Reading a nanobody interface, one substitution at a time

The target is a YlbF family regulator from Oscillospiraceae; the sequence shown may be only one domain of it.

Target sequence: MADLMEMAKQLGKELQKDERYLAFQKATLDNDNDTELQTLIADFNQKRLDLSNAEDSGEEDTDRLAALNDSVQETYSKIMSRQSMIDYQAARARFEQLLDGINRVIAMSAAGQDPDSYDPNAIAGGCSGNCSGCAGCC

Starting nanobody, numbered sequentially along the chain: DVQLVESGGGLVQPGGSLRLSCAASESILIFNSLAWYRQGPGEQRELVAVIGPFGRTTYADSVKGRFTISRDNAKNMVYLLMSNLRPEDTAVYYCNRLLGIPWGQGTQVTVSS

This is the structural model for those sequences.
């Protein structure tokens, strides 16, 4: 009889050796060390507050609100265009997909389904294909 | 549609301690850096502490050695333990993803005798 907790610990150890985990870890470190990126993030955060305060106070000058929002979006675009952020997003997505797959196999098994029937290409969420006109799906 | 809700603020005397909590509505902590910010009366917002997906922490110089950020991924919680509080720590404290756009209401911390 396999010890389920020992199998889970072994899965955790193998997860930490997986190239997707290691790539995400490296990309996180590269982001942390990109000082221009960290400066842009700090600037973005301050601009978010400026916009939020204007909205909360009921600012009526629509040109000013548009300018504040444009400034937030411009800084966000600069952040997302940096190579270290692009690499980070890609590495996160691959690691996220791995964990999602593992969690779905476990969930299928707990629900009495065959874990070998797992299809990594199945659409997750509440949408059932044919998502034309479906708000909040797809 | 991830919501982050700050709590745990209050009135405390100088030298006291307080633990702030940040509850996430979803399991986002595995993949994201989370941060505490604060804004004192008439002050610019400052980043107080960051915790990354792999547990790396950084702190503002003004709080280093006194504040500790931590997380519990299983509970979807981020914490800020504040020790040896000073009047200048008085602020509204906000929790957010490092690149999160909406702000919560924050939680008020007041350090006064």
């Amino acid at each position: 009889m396999a010890d389920l907790m020992e199998m889970a610990k072994q899965l955790g150890k193998e997860l930490q050796k997986d190239e997707r985990y290691l790539a995400f870890q490296k990309a996180t470190l590269d982001n942390d060390n990109d000082t221009e990126l960290q400066t842009l993030i700090a600037d973005f955060n301050q601009k978010r507050l400026d916009l939020s305060n204007a909205e909360d106070s009921g600012e009526e000058d629509t040109d000013r609100l548009a300018a504040l929002n444009d400034s937030v979006q411009e800084t966000y675009s600069k952040i997302m265009s940096r190579q270290s952020m692009i690499d980070y997003q890609a590495a996160r997505a691959r690691f996220e997909q791995l964990l999602d797959g593992i969690n779905r196999v476990i969930a299928m098994s707990a629900a009495g389904q065959d874990p070998d029937s797992y299809d990594p290409n199945a659409i997750a969420g509440g949408c059932s294909g044919n998502c034309s006109g479906c708000a909040g799906c797809c | 549609d991830v919501q982050l809700v700050e709590s745990g603020g209050g009135l405390v005397q100088p030298g006291g301690s307080l633990r702030l909590s940040c509850a996430a509505s979803e399991s986002i902590l595995i993949f994201n850096s989370l941060a505490w910010y604060r804004q004192g009366p008439g002050e610019q917002r400052e980043l107080v502490a960051v915790i990354g997906p792999f547990g790396r922490t950084t702190y503002a110089d003004s709080v280093k050695g006194r504040f500790t950020i931590s997380r519990d991924n299983a509970k979807n919680m981020v914490y800020l333990l504040m020790s040896n509080l000073r009047p200048e720590d008085t602020a509204v404290y906000y929790c957010n993803r490092l690149l999160g756009i909406p702000w919560g209401q924050g939680t008020q911390v007041t350090v006064s005798s």

Every structure and every outcome below was computed, and none was measured in a laboratory.

Round 1. The first substitution was P53S, in CDR2 of the nanobody. It ranked about level with the starting design, which therefore stayed as the baseline. P53 had rested against the target's F24 and T28; S53 kept only the F24 contact. Elsewhere, the binder's F31 picked up F24 and W103 gained a hydrogen bond to the target's S52, while N32 lost its hydrogen bond to R92. Serine is smaller and more polar than proline, which may explain the thinner contact, and the gains nearby may have offset it.

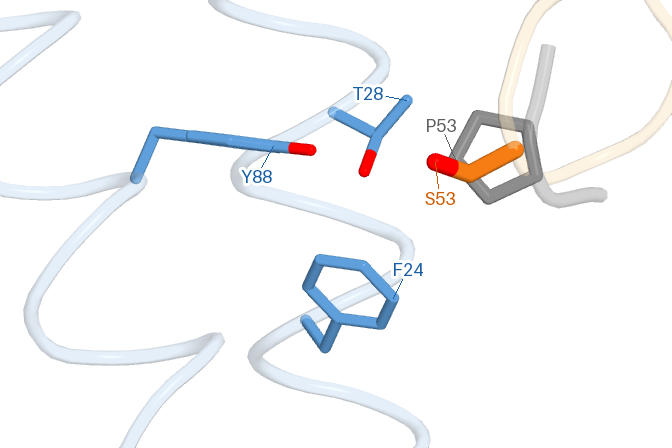
P53S, with the old side chain in gray, the new one in orange and the target's F24, T28 and Y88 in blue. These views use one predicted model apiece and draw its polar contacts as dashes; the text goes by what most predictions agree on, which may be fewer bonds.

Round 2. Two neighbors in CDR3 changed together: I101F and P102Q. The pair outperformed the baseline in silico and replaced it. I101 had touched the target's F44 and R48. F101 kept F44, let go of R48 and reached V72, Q73 and Y76. Neither P102 nor Q102 had a firm contact with the target. R97 of the binder gained a backbone hydrogen bond to R48, and N32 lost its bond to R92. A larger aromatic side chain probably suits this mostly nonpolar patch, though the two substitutions were never separated.

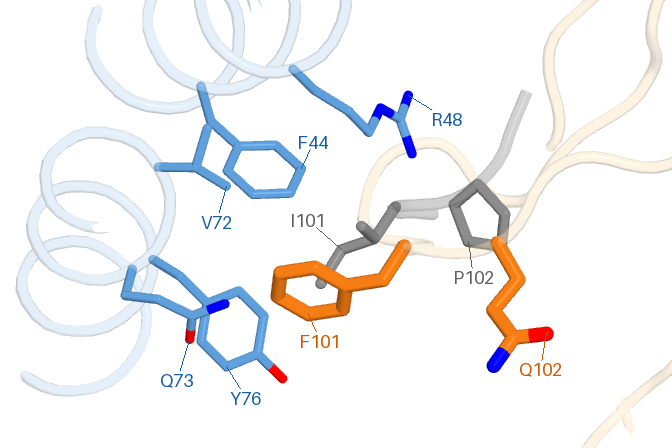
I101F and P102Q, shown with the target's F44, R48, V72, Q73 and Y76.

Round 3. Next came R56K, a single substitution in CDR2. It was predicted to strengthen binding, and K56 was carried forward in the new baseline. R56 had lain against the target's D32 and formed a salt bridge with it. K56 still touched D32, but the modelled salt bridge was gone. Both side chains are positively charged, so the match to an acidic residue was likely preserved in kind. That accounts for lysine being tolerated, not for its ranking higher, which the contacts leave unexplained.

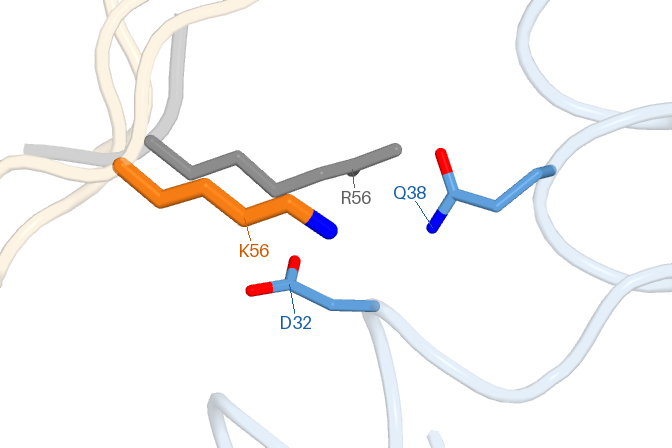
R56K, shown with the target's D32 and Q38.

Round 4. Two CDR3 positions changed here: N96Y and L99V. The double variant ranked far lower than the baseline, which was kept. N96 had made only slight contact with the target's R48, whereas Y96 touched N45 and hydrogen-bonded to it. L99 had sat among I41, F44 and I79; V99 held I41, added M85 and lost the other two. The binder's L98 also lost its contact with I41 and its backbone hydrogen bond to N45. The shorter valine may fill this nonpolar site less well, but Y96 could equally have caused the drop.

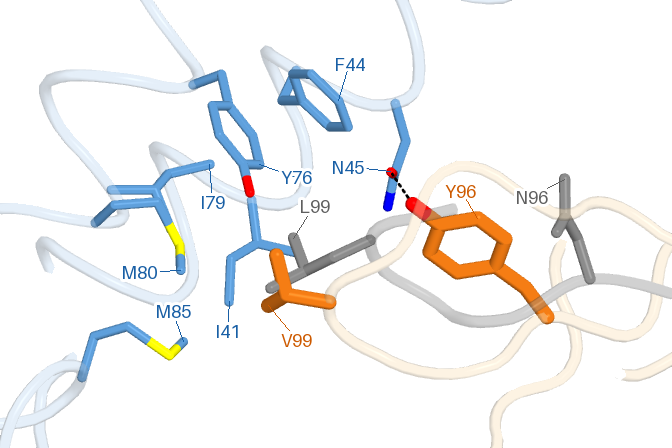
N96Y and L99V, shown with the target's I41, F44, N45, Y76, I79, M80 and M85.

Round 5. This round joined K56L in CDR2 with L98F in CDR3. Together they underperformed the baseline by a wide margin in silico, and neither was kept. Before the change, K56 lay against the target's D32, while L98 touched I41 and made a backbone hydrogen bond to N45. The model of the double variant was too uncertain for any new contacts to be read. Leucine cannot offer D32 a positive charge, which may have hurt, but the larger side chain at 98 is just as plausible a cause.

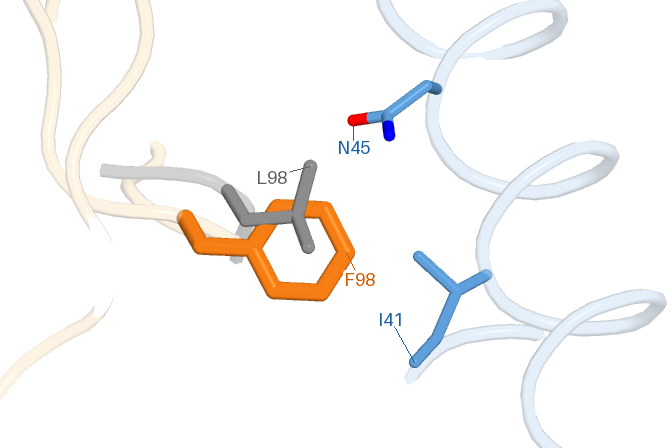
L98F, shown with the target's I41 and N45.

Round 6. The pair was F31N in CDR1 and L99E in CDR3. It was predicted to weaken binding severely, so the baseline did not move. F31 had been one of the busiest residues, touching the target's F24, R92, F95, E96 and L99 and forming a backbone hydrogen bond to Y88. The binder's own L99 had sat against I41, F44 and I79. No dependable placement emerged for the variant, so its contacts are unknown. Both substitutions put polar or charged groups where nonpolar ones had been, a likely reason for the fall, though their shares cannot be divided.

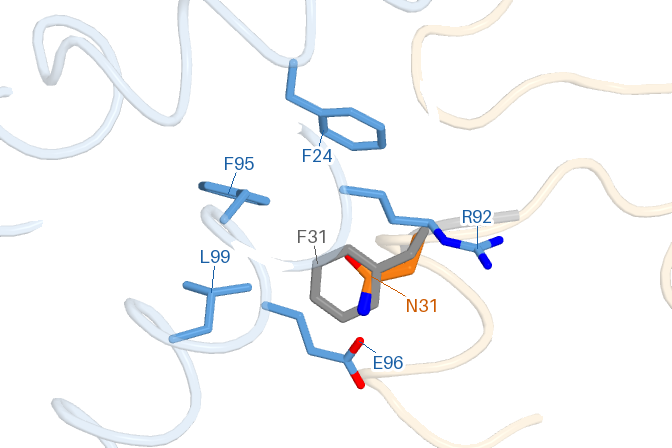
F31N, shown with the target's F24, R92, F95, E96 and L99.

Round 7. Two adjacent CDR2 residues changed: P53S and F54G. The result was roughly a tie with the baseline, which was retained. P53 had touched the target's F24 and T28, and F54 had covered Y21, F24, Q25 and T28. Afterwards S53 hydrogen-bonded to Y88, and G54, having no side chain, made only a faint contact with T28. K56 lost its contact with D32. In partial exchange, F31 gained a backbone hydrogen bond to R92 and L98 touched N45. Why so much lost contact cost so little is not clear from the model.

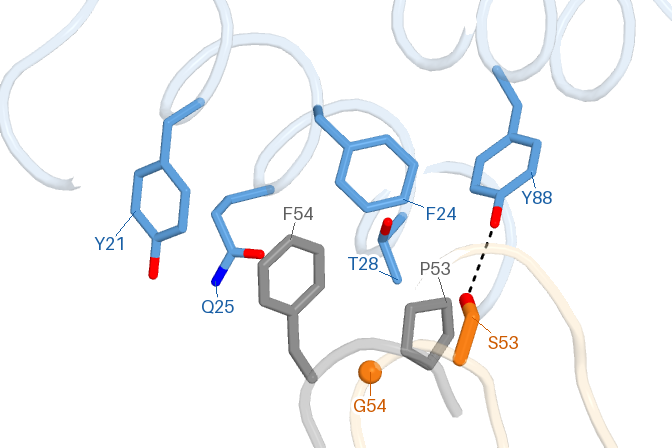
P53S and F54G, shown with the target's Y21, F24, Q25, T28 and Y88.

Round 8. Here F54H in CDR2 was paired with G100L in CDR3. The combination ranked far below the baseline and was dropped. F54 had lain across the target's Y21, F24, Q25 and T28; H54 kept T28 and hydrogen-bonded to both Q25 and T28. G100 had made a backbone hydrogen bond to R48, and L100 had no lasting contact. The whole nanobody also shifted on the target, and L98 lost its backbone hydrogen bond to N45. Leucine's added bulk at a glycine position may have forced the shift, but histidine's part cannot be excluded.

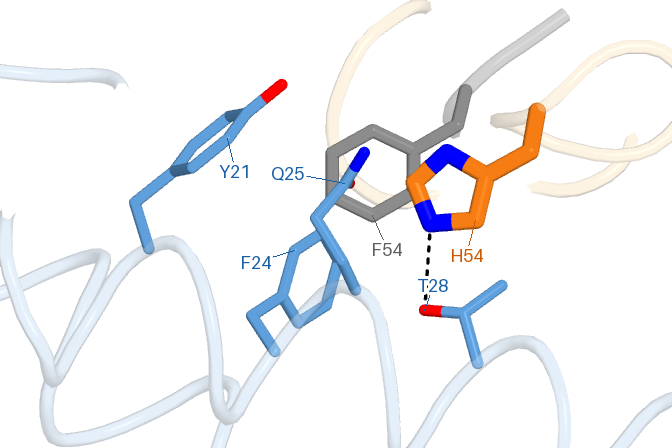
F54H, shown with the target's Y21, F24, Q25 and T28.

Round 9. Two neighboring leucines in CDR3 were replaced, as L98I and L99F. This variant ranked lower than the baseline, which stayed in place. L98 had touched the target's I41 and made a backbone hydrogen bond to N45; I98 instead made a backbone hydrogen bond to R48. F99 held all three of L99's partners, I41, F44 and I79, and added Y76, M80 and M85. The binder's F101 lost Y76. More contact at 99 did not bring a better prediction, perhaps because the larger ring disturbed its surroundings, and the change at 98 may have contributed.

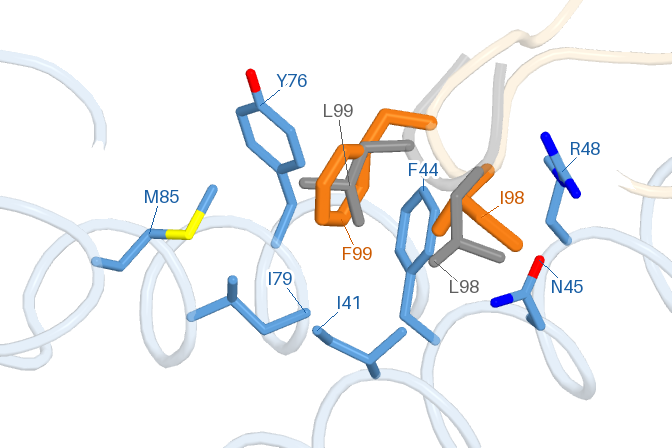
L98I and L99F, shown with the target's I41, F44, N45, R48, Y76, I79 and M85.

Round 10. F31D in CDR1 was tried alongside L99P in CDR3. The pair underperformed heavily in silico, leaving the baseline unchanged. The starting contacts were broad: F31 against the target's F24, R92, F95, E96 and L99, with a backbone hydrogen bond to Y88, and the binder's L99 against I41, F44 and I79. The predicted complex was too unsure to show what replaced them. A charged aspartate is a poor stand-in for phenylalanine in a largely nonpolar setting, a plausible factor, but the proline could also be responsible.

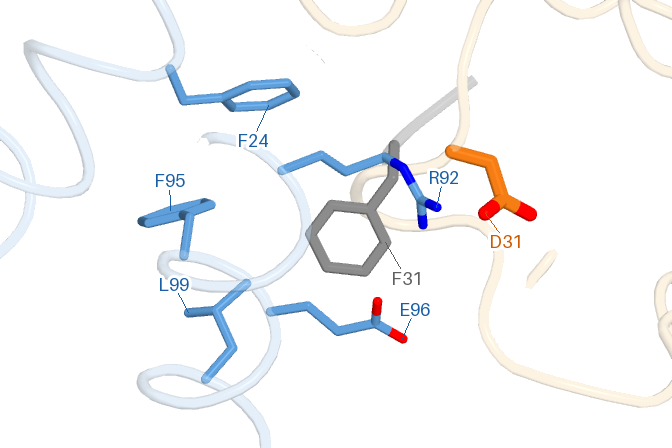
F31D, shown with the target's F24, R92, F95, E96 and L99.

Round 11. G100A, in CDR3, was tested by itself. It was predicted to weaken binding, and glycine stayed in the baseline. G100 had made a backbone hydrogen bond to the target's R48. With A100 that bond disappeared, leaving only marginal contact with F44 and R48. Because nothing else was changed, the drop belongs to this substitution. The likely reason is size: even one extra methyl group seems unwelcome here.

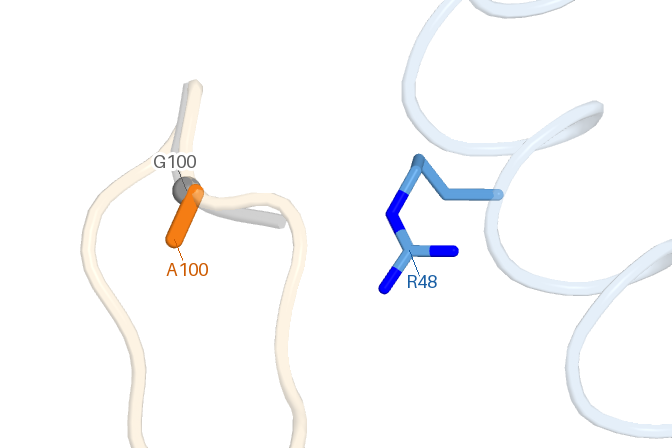
G100A, shown with the target's R48.

Round 12. This round combined L34M, in CDR1, with N96S, in CDR3. The double variant outperformed the baseline in silico and took its place. Neither L34 nor M34 had a steady contact with the target. N96 had only grazed the target's R48, whereas S96 hydrogen-bonded to it. R45 gained a hydrogen bond to S52, Q102 a backbone hydrogen bond to R48, and W103 contact with S52; Y37 lost its hydrogen bond to R48. A small polar side chain at 96 appears to suit R48, but M34 may have helped indirectly.

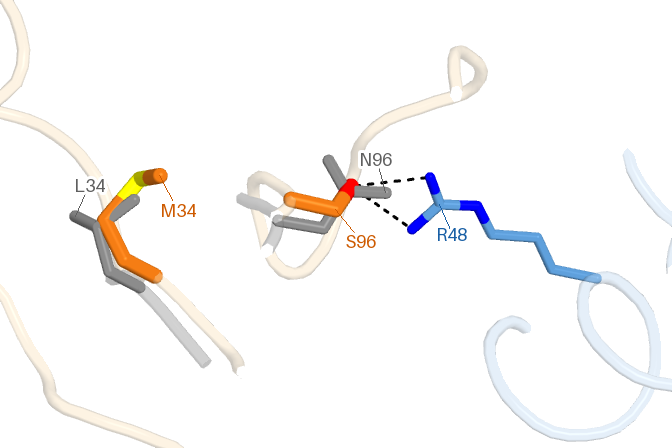
L34M and N96S, shown with the target's R48.

Round 13. F31L in CDR1 and Q102A in CDR3 were tested together. They finished about even with the baseline, which was left as it was. L31 kept the target's F24, R92, F95 and E96, but lost its L99 and the backbone hydrogen bond to Y88. N32 gained a hydrogen bond to R92. At 102, the backbone hydrogen bond to R48 remained with alanine. Leucine is nonpolar like phenylalanine, which probably explains why most of the contact survived.

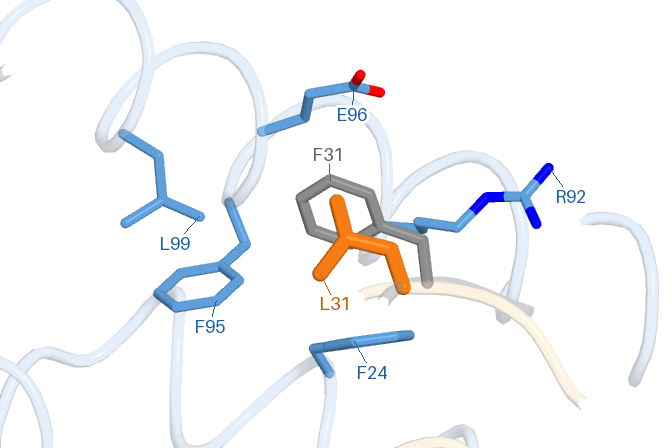
F31L, shown with the target's F24, R92, F95, E96 and L99.

Round 14. Two CDR3 substitutions were made, S96W and F101D. Their combination ranked far lower, and the baseline held. S96 had hydrogen-bonded to the target's R48; W96 touched N45 and R48 and hydrogen-bonded to N45. F101 had covered F44, V72, Q73 and Y76, all of which D101 lost, keeping only a backbone hydrogen bond to R48. Around the edge, Q44 and R45 lost contacts with N53, and R45 its hydrogen bond to S52. A charged side chain probably fits poorly where an aromatic ring had been, although W96 may share the blame.

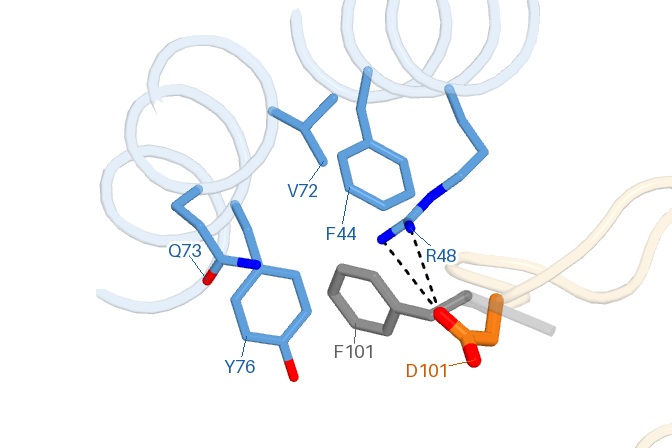
F101D, shown with the target's F44, R48, V72, Q73 and Y76.

Round 15. The substitutions were I30V in CDR1 and Q102A in CDR3. There was no meaningful change in predicted rank, so the baseline stayed. I30 had made only light contact with the target's F24 and L99; V30 was just as light, brushing F95 as well. A102 retained the backbone hydrogen bond to R48. Isoleucine and valine are similar nonpolar side chains, which fits the flat result.

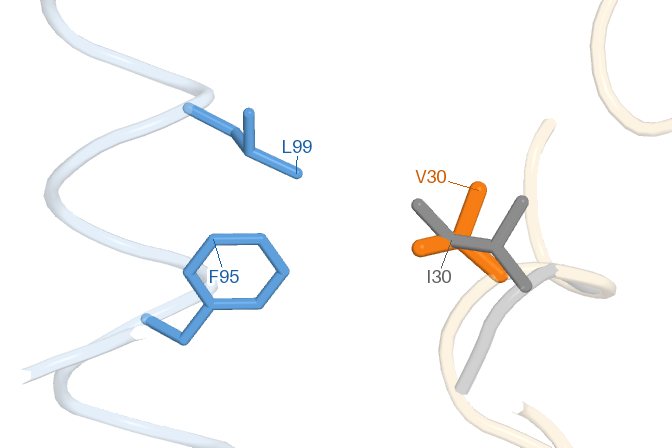
I30V, shown with the target's F95 and L99.

Round 16. I28T in CDR1 was combined with G100R in CDR3. The pair was predicted to weaken binding greatly and was not adopted. Position 28 had no steady contact before or after. R100 kept the backbone hydrogen bond to the target's R48 that G100 had made, but R97 lost its own to R48 and L98 lost its to N45. W103 gained a hydrogen bond to S52. The bulk of arginine in place of glycine is a likely cause, with T28 not formally ruled out.

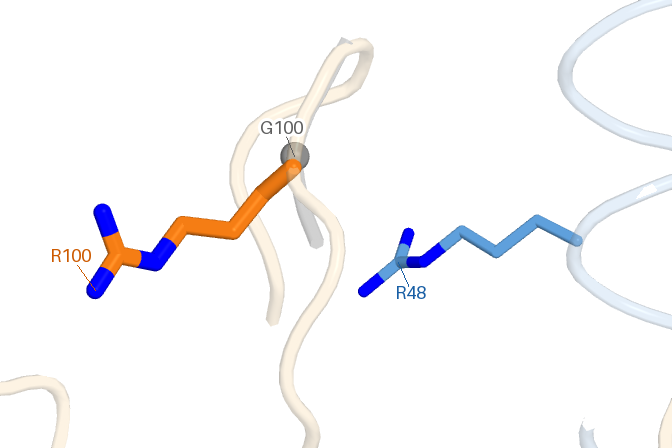
G100R, shown with the target's R48.

Round 17. F54Y in CDR2 was tried with Q102E in CDR3. The variant ranked about the same as the baseline, which was not replaced. Y54 touched the same target residues as F54 had: Y21, F24, Q25 and T28. E102 kept the backbone hydrogen bond to R48. Tyrosine retains the aromatic ring, a probable reason the contacts carried over.

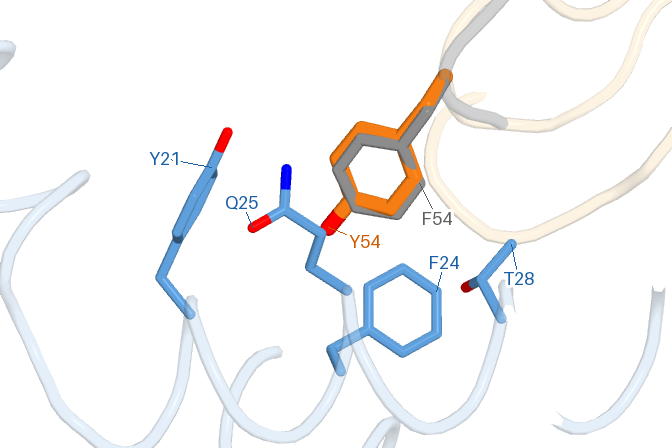
F54Y, shown with the target's Y21, F24, Q25 and T28.

The best design overall was the one from round 12. It carries L34M, R56K, N96S, I101F and P102Q, and it ranked far higher than the starting nanobody in silico.

Best design: DVQLVESGGGLVQPGGSLRLSCAASESILIFNSMAWYRQGPGEQRELVAVIGPFGKTTYADSVKGRFTISRDNAKNMVYLLMSNLRPEDTAVYYCSRLLGFQWGQGTQVTVSS

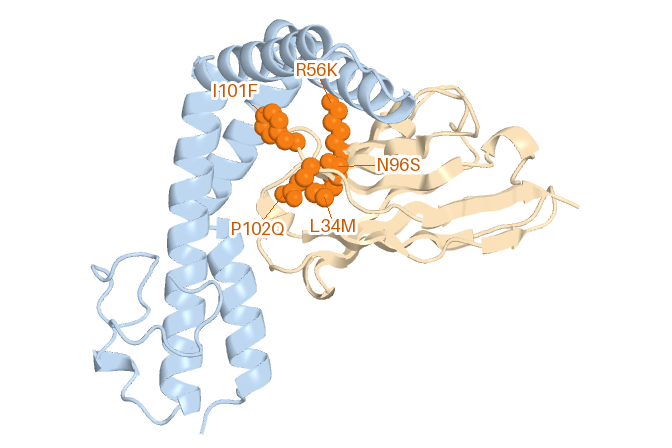
The whole complex, with the target in pale blue, the nanobody in pale orange and the side chains that differ from the start as orange spheres.

What does this target want from a binder? The predictions favor a nonpolar CDR3 core. L99 of the nanobody, set against the target's I41, F44 and I79, was best left as leucine: valine, glutamate, proline and phenylalanine all came in lower-ranked variants, though always with a partner. L98 is a similar case, with less evidence. At 101, phenylalanine is favored against F44, V72, Q73 and Y76, and aspartate is best avoided, again with the doubt that paired changes bring.

Glycine at 100 is the clearest lesson. Alanine alone lowered the rank, and the variants with leucine or arginine fell much further. At 96, a small polar serine is favored near the target's R48, while the variants carrying tyrosine or tryptophan did badly. In CDR1, position 31 seems to need a nonpolar side chain; leucine was tolerated, but the pairs containing asparagine or aspartate failed in the model.

CDR2 is more forgiving. Lysine at 56 is favored opposite the acidic D32, and losing that positive charge is a risk. Serine at 53 made little difference, and 54 tolerated tyrosine, or even glycine alongside S53, so its wide contact should not be mistaken for proof of importance. Position 102 accepted alanine and glutamate, in keeping with a contact made through the backbone. The framework residues Y37, Q44, R45 and W103 also line the modelled interface, but they were never varied, so their side-chain needs remain untested.